User: How can an antibody grip a small surface that mixes oily side chains with charged and polar ones? The target is a LysM domain-containing protein from an Acidobacteriota bacterium, and the binder is an antibody Fv.

Target sequence: MPNPNLLEVGSQIVVPASVAPPRAPTKYTVGPGDTLWTIAQRQLHRSSCWSCIARANPELRDANLLHEGQVLLIPASCQP

Starting heavy and light chains: VH: EVQLVESGGGLVQPGGSLRLSCAASGFTFSSSQMNWVRQAPGKGLEWVANIEQSESYTYYVDSVRGRFTISRDNAKNSLYLQMNSLRAEDTAVYYCARNSPPTSFYSPTTIDYWGQGTLVTVSS VL: DIQMTQSPSTLSASVGDRVTITCRASQSIDIQLAWYQQKPRKAPKLLIYKASTLQSGVPSRFSGSGSGTEFTLTISSLQPDDFATYYCQQSVDLPYTFGGGTKVEIK

Predicted structure:
């Protein structure tokens, strides 16, 4: 089901330049077999944080739009 | 059709080492996360370790971290558990278990198939 | 870690009885709950995933319900094959955690 609110704003979501590591949002390039759950486990150390990644990347409302090489914004912190 | 066959269990003294193997067939092994889950005699189930489809990402229950190493060889359809510094409380039947393959980017997976288990006894 | 509390620990029932087993999570797991059946000296078998979805090949007398922190497994009419131990499991976060089990015994 297409979601008209899945707006592709270029190939990247802007990472704020003024945020110091490791508290800055980061970019994650989707690999083979990834799901939001595995990405959240790797990047935010809790699979339940998948919801924070989904919020930061509104274009992801349709799972069929995710492909290897797609770049996601990973928020610096998550309260799922 | 999905089959998981564990081997390598046995009797070992405290402080010893043992390596468990799990031979997988009937599915695309490299597409599934894999787990070890154990059950002490007369007790419930305890998840031990998980490895993602790639062998680069592994996770452990706190009680085994630093002592156990989960690994996989996707070319051989095999899952392994290297167990070092074994303790009496590690005595259990160890099950190889797969997560269902993901059906979509949003779909979580769950353990859907288990092997028959292999018994590890840690005793003086 | 998410704690899973399962009740009762033992349940005596007769063939034909309606059986209900309860599982409670220490924090919300949405619907990421599975139910397993285990017979003596056998591996667990998946019955239900996503709280209410029957695994292929599982008889329709099994059903699951719940979301958030409270979940139930129901056997609408207990059959001889159903005397076993049942476990719930959350699959939302690692470590995966299981309930303590419910042994369903013949009355």
């Amino acid at each position: 089901m297409p979601n008209p609110n899945l707006l592709e704003v270029g190939s990247q979501i802007v990472v704020p330049a003024s945020v110091a590591p490791p508290r800055a949002p980061t970019k994650y390039t989707v690999g083979p077999g990834d799901t939001l759950w595995t990405i959240a486990q790797r990047q935010l150390h809790r699979s339940s944080c998948w919801s924070c990644i989904a919020r930061a990347n509104p274009e992801l409302r349709d799972a069929n739009l995710l492909h290897e090489g797609q770049v996601l914004l990973i928020p610096a912190s998550c309260q799922p | 059709e999905v089959q998981l066959v564990e081997s390598g269990g046995g009797l070992v003294q405290p402080g010893g080492s043992l390596r468990l193997s799990c031979a997988a067939s009937g599915f695309t092994f490299s597409s599934s996360q894999m787990n070890w889950v154990r059950q002490a005699p007369g007790k419930g189930l305890e998840w031990v370790a998980n490895i993602e489809q790639s062998e680069s990402y592994t996770y452990y229950v706190d009680s085994v971290r630093g002592r156990f190493t989960i690994s996989r060889d996707n070319a051989k359809n095999s899952l392994y558990l290297q167990m070092n510094s074994l303790r009496a409380e590690d005595t259990a039947v160890y099950y190889c278990a797969r997560n269902s393959p993901p059906t979509s980017f949003y779909s979580p997976t769950t353990i859907d198939y288990w092997g028959q288990g292999t018994l590890v006894t840690v005793s003086s | 870690d998410i704690q899973m509390t399962q009740s009762p620990s033992t349940l005596s029932a007769s063939v034909g009885d309606r059986v209900t087993i309860t599982c409670r999570a220490s924090q919300s797991i949405d619907i990421q709950l599975a139910w397993y059946q285990q017979k003596p000296r056998k591996a667990p078998k998946l019955l239900i995933y996503k709280a209410s979805t029957l695994q292929s090949g599982v008889p329709s007398r099994f059903s699951g319900s719940g979301s958030g922190t409270e979940f139930t497994l129901t056997i609408s009419s207990l059959q001889p094959d159903d005397f076993a131990t049942y476990y719930c499991q959350q699959s939302v976060d690692l470590p995966y955690t299981f309930g303590g089990g419910t042994k369903v015994e013949i009355k």

Advisor: It must cover the oily patches while giving buried polar groups partners. At the start, the third heavy-chain loop lies against target Leu36, Trp37 and Leu60, heavy-chain Glu52 pairs with target Arg42, and light-chain Asp93 pairs with target Arg46. Numbering is sequential along each chain. Every structure and binding effect here is computed rather than measured.

User: What happens with heavy-chain glutamate 52 to tryptophan and tyrosine 106 to tryptophan?

Advisor: The pair is predicted to be strongly deleterious. Glu52 had a salt bridge to target Arg42, and Tyr106 rested on target Leu36 and Leu60. The candidate has no reliable pose, so neither edit can be singled out.

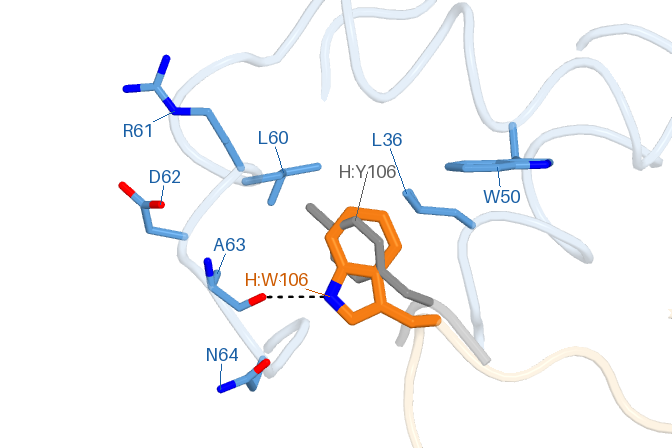
Heavy-chain tyrosine 106 to tryptophan near target Leu36, Trp50 and Leu60, with the old side chain gray, the new one orange and target residues blue. Dashes in these pictures mark polar contacts in a single prediction; only those that persist from model to model count as bonds in the text.

User: And heavy-chain glutamate 52 to asparagine, with light-chain glutamine 27 to tyrosine?

Advisor: Computed binding goes down sharply, again without a trustworthy pose. Gln27 only grazed target Arg46, so I suspect the removal of Glu52's charge, which both candidates share.

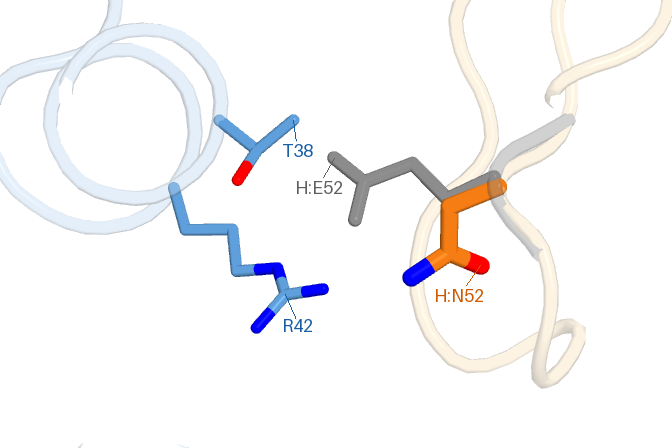
Heavy-chain glutamate 52 to asparagine, overlaid on the earlier pose beside target Thr38 and Arg42.

User: What about heavy-chain tyrosine 106 to tryptophan with threonine 109 to proline?

Advisor: This is a predicted gain, and it becomes the best design so far. Trp106 keeps the tyrosine's contacts, and its larger ring also reaches target Trp50 and Ala54. Pro109 lies against target Trp37, where threonine had no stable contact. Either edit may contribute.

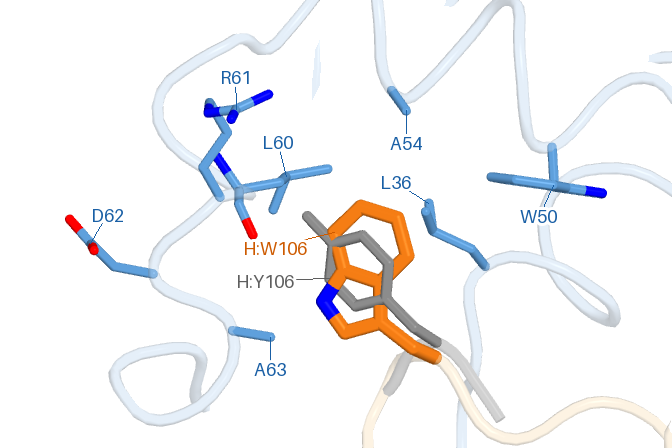
Heavy-chain tyrosine 106 to tryptophan among target Leu36, Trp50, Ala54 and Leu60.

User: Building on that, heavy-chain phenylalanine 105 to leucine?

Advisor: It is predicted to bind more tightly, and the edit is kept. Leucine retains the backbone hydrogen bond with target Leu36, gives up target Ile39, Leu66 and Leu72, and picks up His67. Heavy-chain Pro102 now reaches target Gly33, though Trp106 loses a hydrogen bond to target Trp37. The smaller side chain may let the loop settle better.

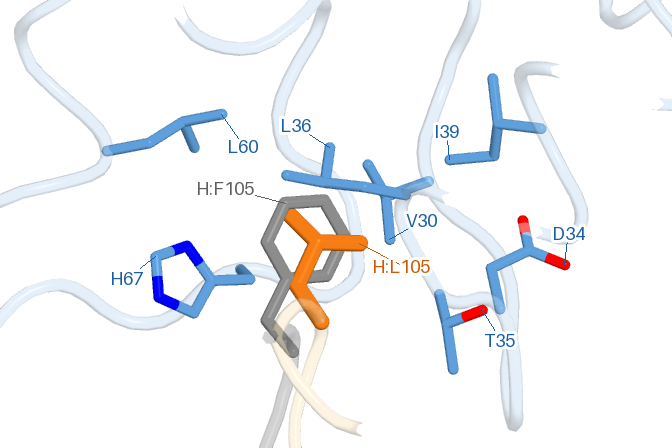
Heavy-chain phenylalanine 105 to leucine near target Val30, Leu36 and His67.

User: How does heavy-chain proline 109 to alanine fare?

Advisor: Computed binding goes down. Alanine loses the contact with target Trp37, and heavy-chain Trp106 slips off target Ala54. Proline's rigid ring probably both covers Trp37 and braces the loop.

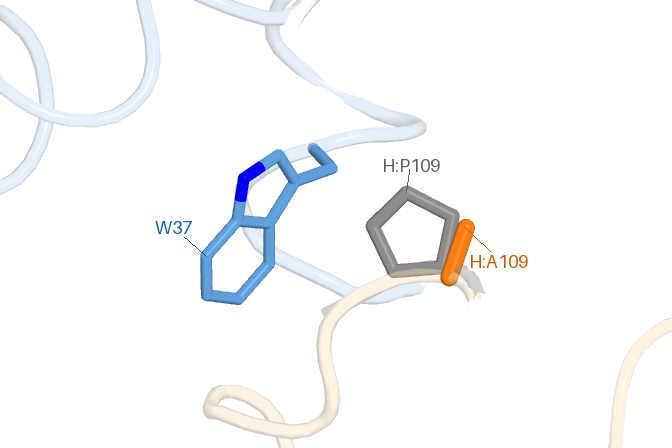
Heavy-chain proline 109 to alanine beside target Trp37.

User: And heavy-chain tryptophan 106 to proline?

Advisor: The predicted loss is large. Tryptophan spanned target Leu36, Trp50, Ala54 and Leu60 and hydrogen-bonded to Leu60's backbone. No dependable pose emerges, but proline seems too small for that hollow and cannot donate a hydrogen bond.

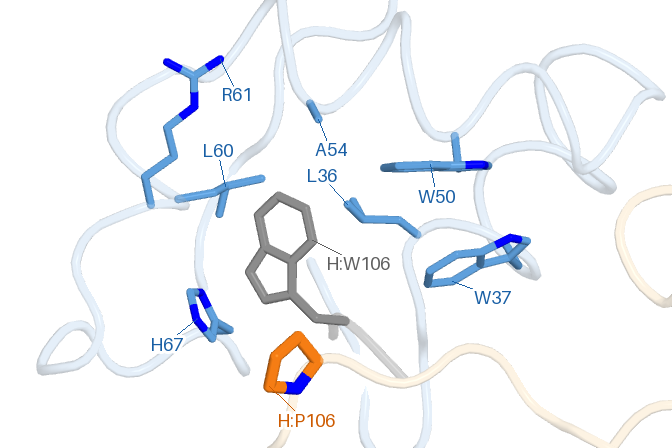
Heavy-chain tryptophan 106 to proline, overlaid on the earlier pose near target Leu36, Trp50 and Leu60.

User: What of heavy-chain tyrosine 57 to valine with leucine 105 to phenylalanine?

Advisor: This candidate is predicted to bind much more weakly. Valine hardly reaches target Arg42, which the tyrosine lay against. Phe105 keeps its backbone hydrogen bond but leaves target Val30 and Thr35, and heavy-chain Trp106 loses its bond to target Leu60. Leucine was already favored at 105, and uncovering Arg42 may add to the cost.

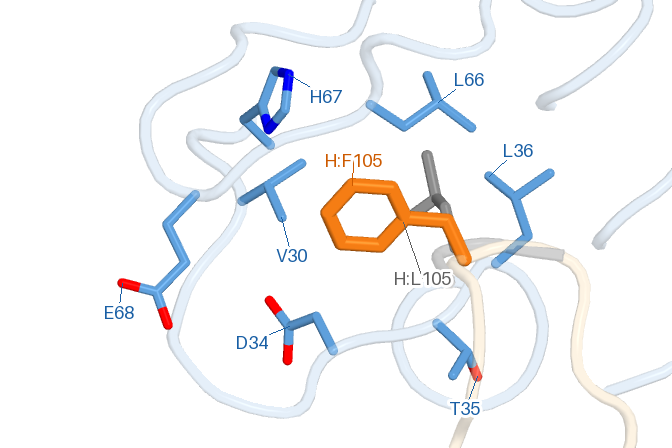
Heavy-chain leucine 105 to phenylalanine near target Asp34, Leu36 and Leu66.

User: Heavy-chain glutamate 52 to aspartate, plus proline 108 to glycine?

Advisor: Together they are predicted to be deleterious. Aspartate preserves the salt bridge to target Arg42, but glycine only brushes target Trp37, which proline covered. Heavy-chain Leu105 also leaves target Val30 and Thr35. A looser loop or the shorter acid could be responsible.

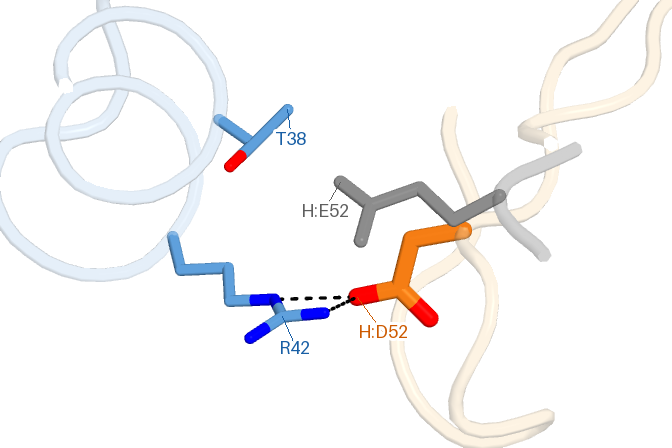
Heavy-chain glutamate 52 to aspartate beside target Thr38 and Arg42.

User: What about heavy-chain proline 109 to glycine with light-chain valine 92 to tyrosine?

Advisor: Computed binding goes down steeply, and the pose is uncertain. Glycine removes the ring that met target Trp37, while tyrosine may crowd the spot where Val92 sat against target Ser48. Their effects cannot be separated.

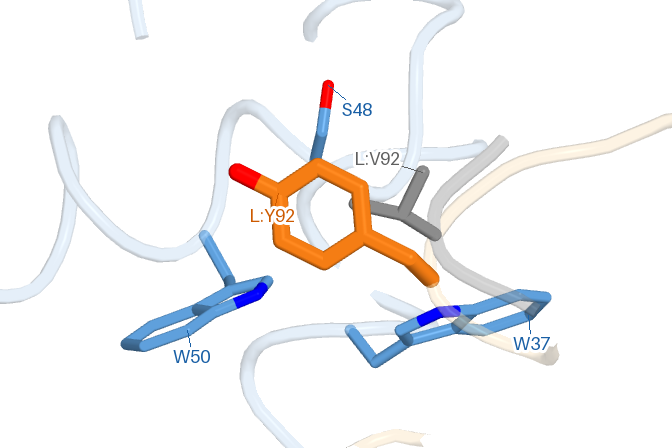
Light-chain valine 92 to tyrosine near target Trp37, Ser48 and Trp50.

User: And heavy-chain proline 102 to isoleucine?

Advisor: That brings a large predicted loss. Isoleucine holds target Thr35 but loses Gly33, and the pose shifts. Heavy-chain Leu105 trades its backbone hydrogen bond with target Leu36 for one with Asn64, suggesting that proline keeps the loop in register.

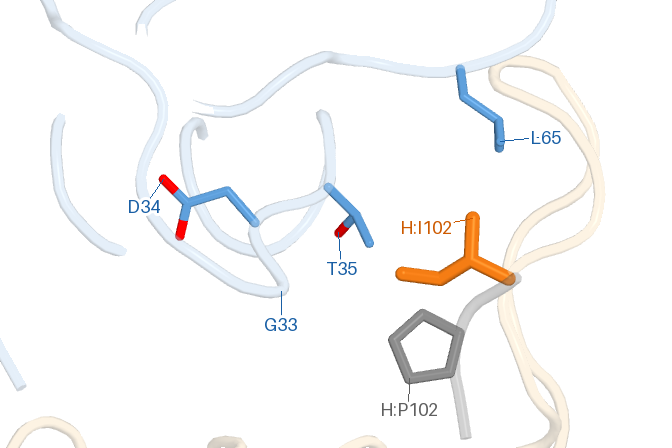
Heavy-chain proline 102 to isoleucine near target Gly33, Asp34 and Thr35.

User: How about heavy-chain proline 108 to phenylalanine and proline 109 to isoleucine?

Advisor: The candidate is predicted to bind more weakly. Both prolines touched target Trp37, whereas Phe108 finds no lasting partner and Ile109 meets target Thr35 instead. Hydrophobic bulk apparently does little unless it lands on Trp37.

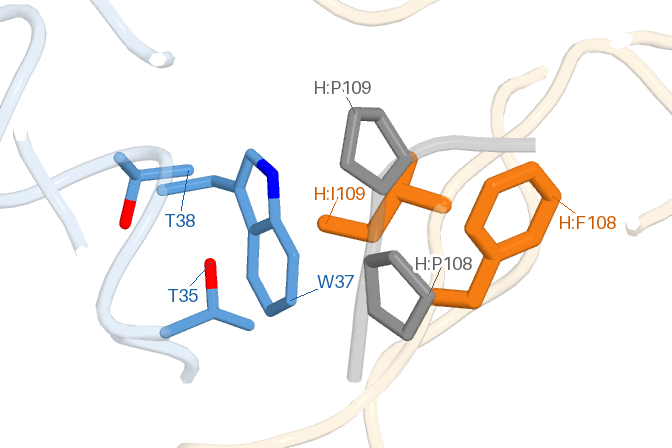
Heavy-chain proline 108 to phenylalanine and proline 109 to isoleucine near target Thr35, Trp37 and Thr38.

User: What does light-chain valine 92 to asparagine do?

Advisor: It is predicted to be beneficial and joins the best design so far. Asparagine keeps valine's backbone hydrogen bonds with target Ser47 and Ser48 and adds a hydrogen bond to target Trp50, which light-chain Asp30 now also touches. A compact amide seems to suit this polar edge.

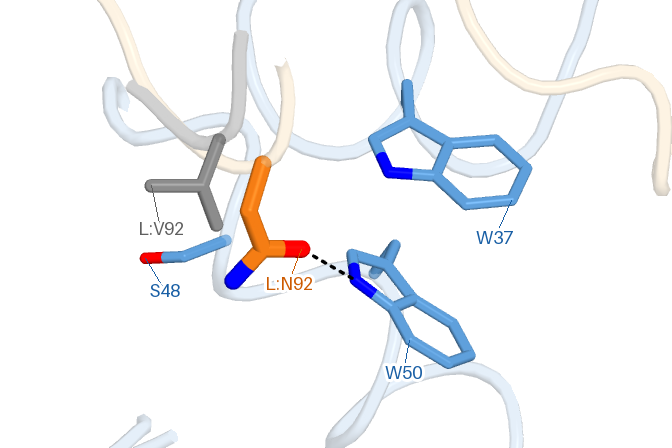
Light-chain valine 92 to asparagine beside target Trp37, Ser48 and Trp50.

User: Next, light-chain aspartate 30 to isoleucine and leucine 94 to serine?

Advisor: The pair is predicted to be neutral and is not kept. Isoleucine touches target Trp50 as aspartate did. Position 94 swaps its contact with target Gln41 for a backbone hydrogen bond to target Ser47, while light-chain Asn92 loses its own bond to Ser47. The exchanges may cancel.

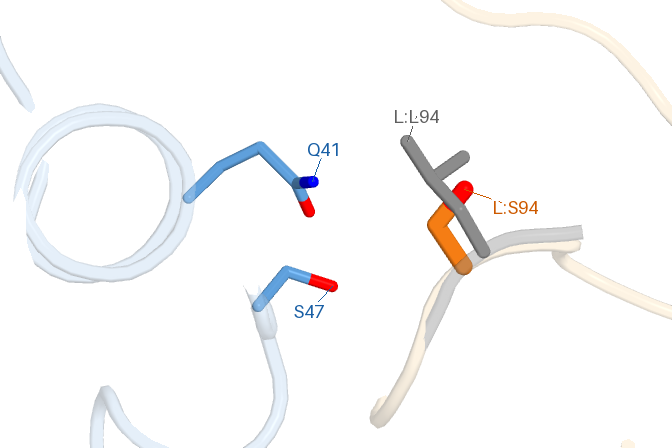
Light-chain leucine 94 to serine near target Gln41 and Ser47.

User: And heavy-chain serine 104 to aspartate?

Advisor: Computed binding is essentially unchanged, so serine stays. Either side chain merely skims target Asp34 and Thr35, which probably leaves the charge little to act on.

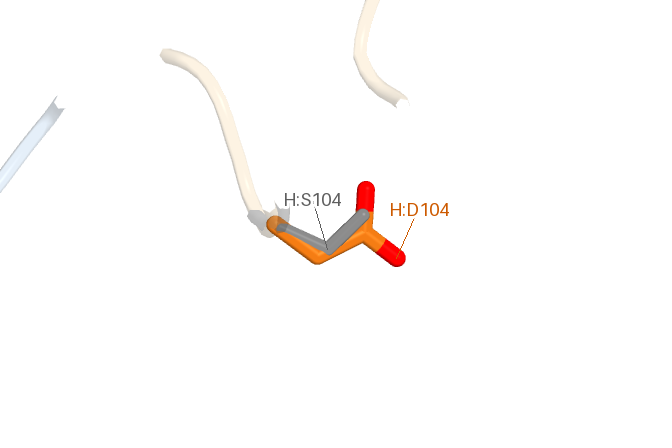
Heavy-chain serine 104 to aspartate, with no target residue near enough to draw.

User: What about heavy-chain glutamate 52 to threonine?

Advisor: It is predicted to be strongly deleterious. The salt bridge to target Arg42 disappears, and threonine finds nothing in its place. This lone edit supports the inference that position 52 needs a negative charge.

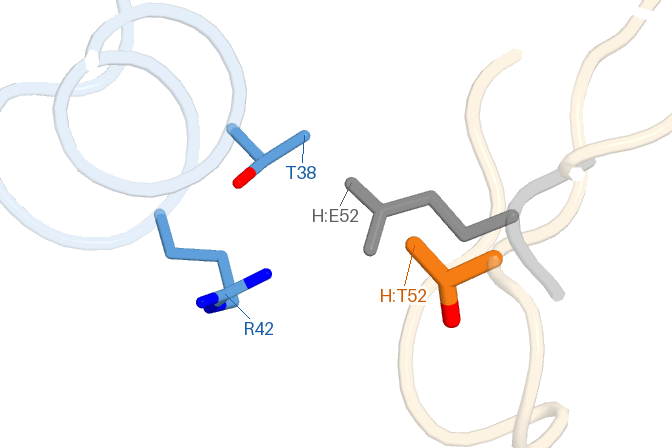
Heavy-chain glutamate 52 to threonine beside target Thr38 and Arg42.

User: Heavy-chain serine 104 to aspartate, now with proline 108 to glutamate?

Advisor: Computed binding goes up, and both edits carry forward. Asp104 remains peripheral, and Glu108 lies against target Trp37 as proline did. Since Asp104 alone was neutral, the gain probably comes from Glu108 or the pairing. No new salt bridge appears, and the contacts do not explain it.

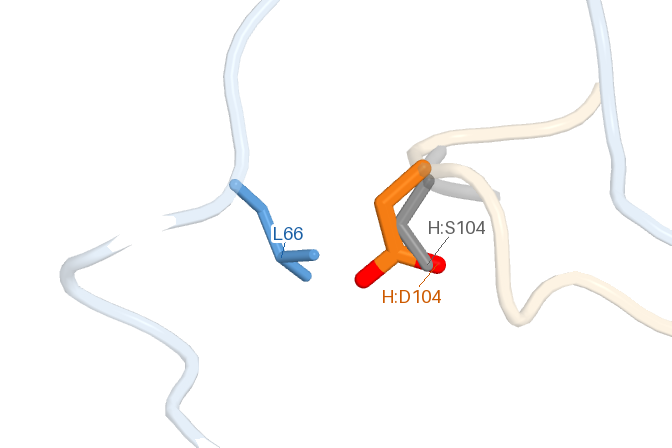
Heavy-chain serine 104 to aspartate near target Leu66.

User: How do heavy-chain tyrosine 59 to threonine and glutamate 108 to valine fare?

Advisor: They give a large predicted loss. Threonine hydrogen-bonds to target Gln41 where the tyrosine ring rested, and valine touches target Trp50 as well as Trp37. Meanwhile heavy-chain Pro102 leaves target Gly33, Leu105 leaves target Asp34, and light-chain Asp30 leaves Trp50. The new contacts apparently fail to compensate, and either edit could be the cause.

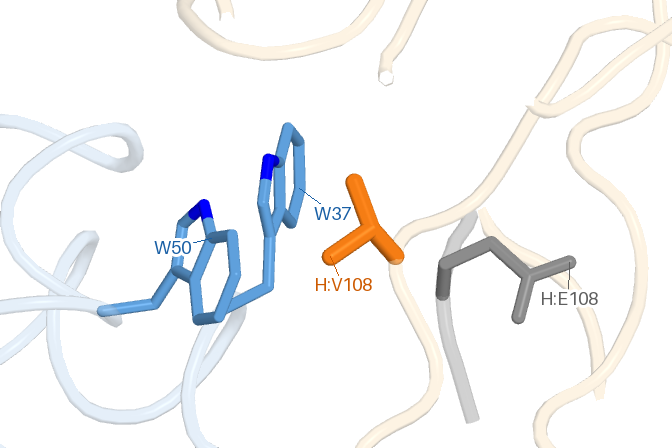
Heavy-chain glutamate 108 to valine beside target Trp37 and Trp50.

User: And heavy-chain tyrosine 59 to leucine with light-chain aspartate 93 to glycine?

Advisor: This candidate is predicted to bind far more weakly. Leucine loses target Gln41, and glycine gives up the salt bridge to target Arg46 and the hydrogen bonds to Ser47 and Ser48. The pose shifts, bringing heavy-chain Glu52 near the like-charged target Asp34. Losing that polar network plausibly matters, though the edits are not separated.

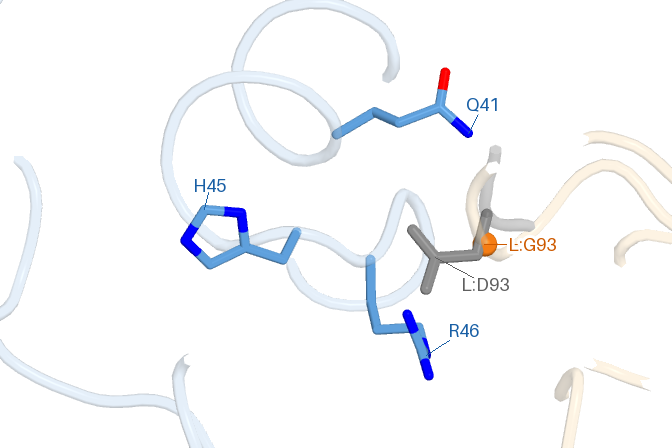
Light-chain aspartate 93 to glycine near target Gln41, His45 and Arg46, with the old binder overlaid on the new pose.

User: Which design is best overall, and what does this target want?

Advisor: The best carries heavy-chain Asp104, Leu105, Trp106, Glu108 and Pro109, plus light-chain Asn92. It is predicted to bind far more tightly than the start, with a confidently modelled interface.

Final heavy and light chains: VH: EVQLVESGGGLVQPGGSLRLSCAASGFTFSSSQMNWVRQAPGKGLEWVANIEQSESYTYYVDSVRGRFTISRDNAKNSLYLQMNSLRAEDTAVYYCARNSPPTDLWSEPTIDYWGQGTLVTVSS VL: DIQMTQSPSTLSASVGDRVTITCRASQSIDIQLAWYQQKPRKAPKLLIYKASTLQSGVPSRFSGSGSGTEFTLTISSLQPDDFATYYCQQSNDLPYTFGGGTKVEIK

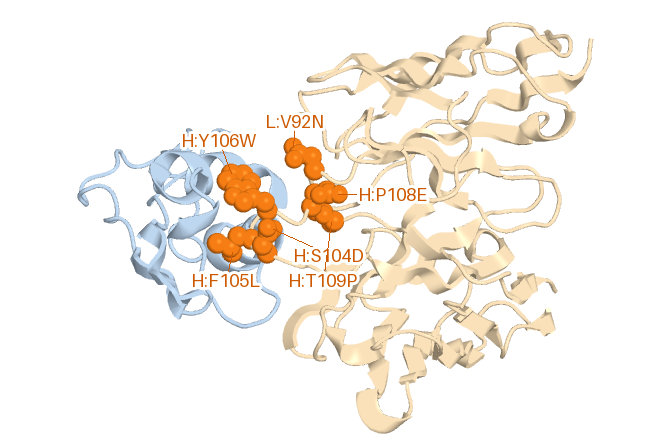
The whole final complex, with the target pale blue, the binder pale orange and side chains that differ from the start as orange spheres.

The predictions favor a well-shaped hydrophobic heavy-chain loop. That means leucine at 105 against target Val30 and Leu36, tryptophan at 106 between target Leu36, Trp50, Ala54 and Leu60, and prolines at 102 and 109. Pro109 and Glu108 cover target Trp37, while position 104 accepts serine or aspartate.

Around that core, they favor acids facing the target's arginines: heavy-chain Glu52 for Arg42 and, less directly tested, light-chain Asp93 for Arg46. Light-chain Asn92 supplies a small polar partner for target Trp50. Heavy-chain Tyr57 and Tyr59 appear worth keeping, though they change only alongside other edits.

The predictions argue against neutralizing those acids, replacing the prolines at 102 and 109, putting proline at 106, or adding bulk on the assumption that more contact means tighter binding.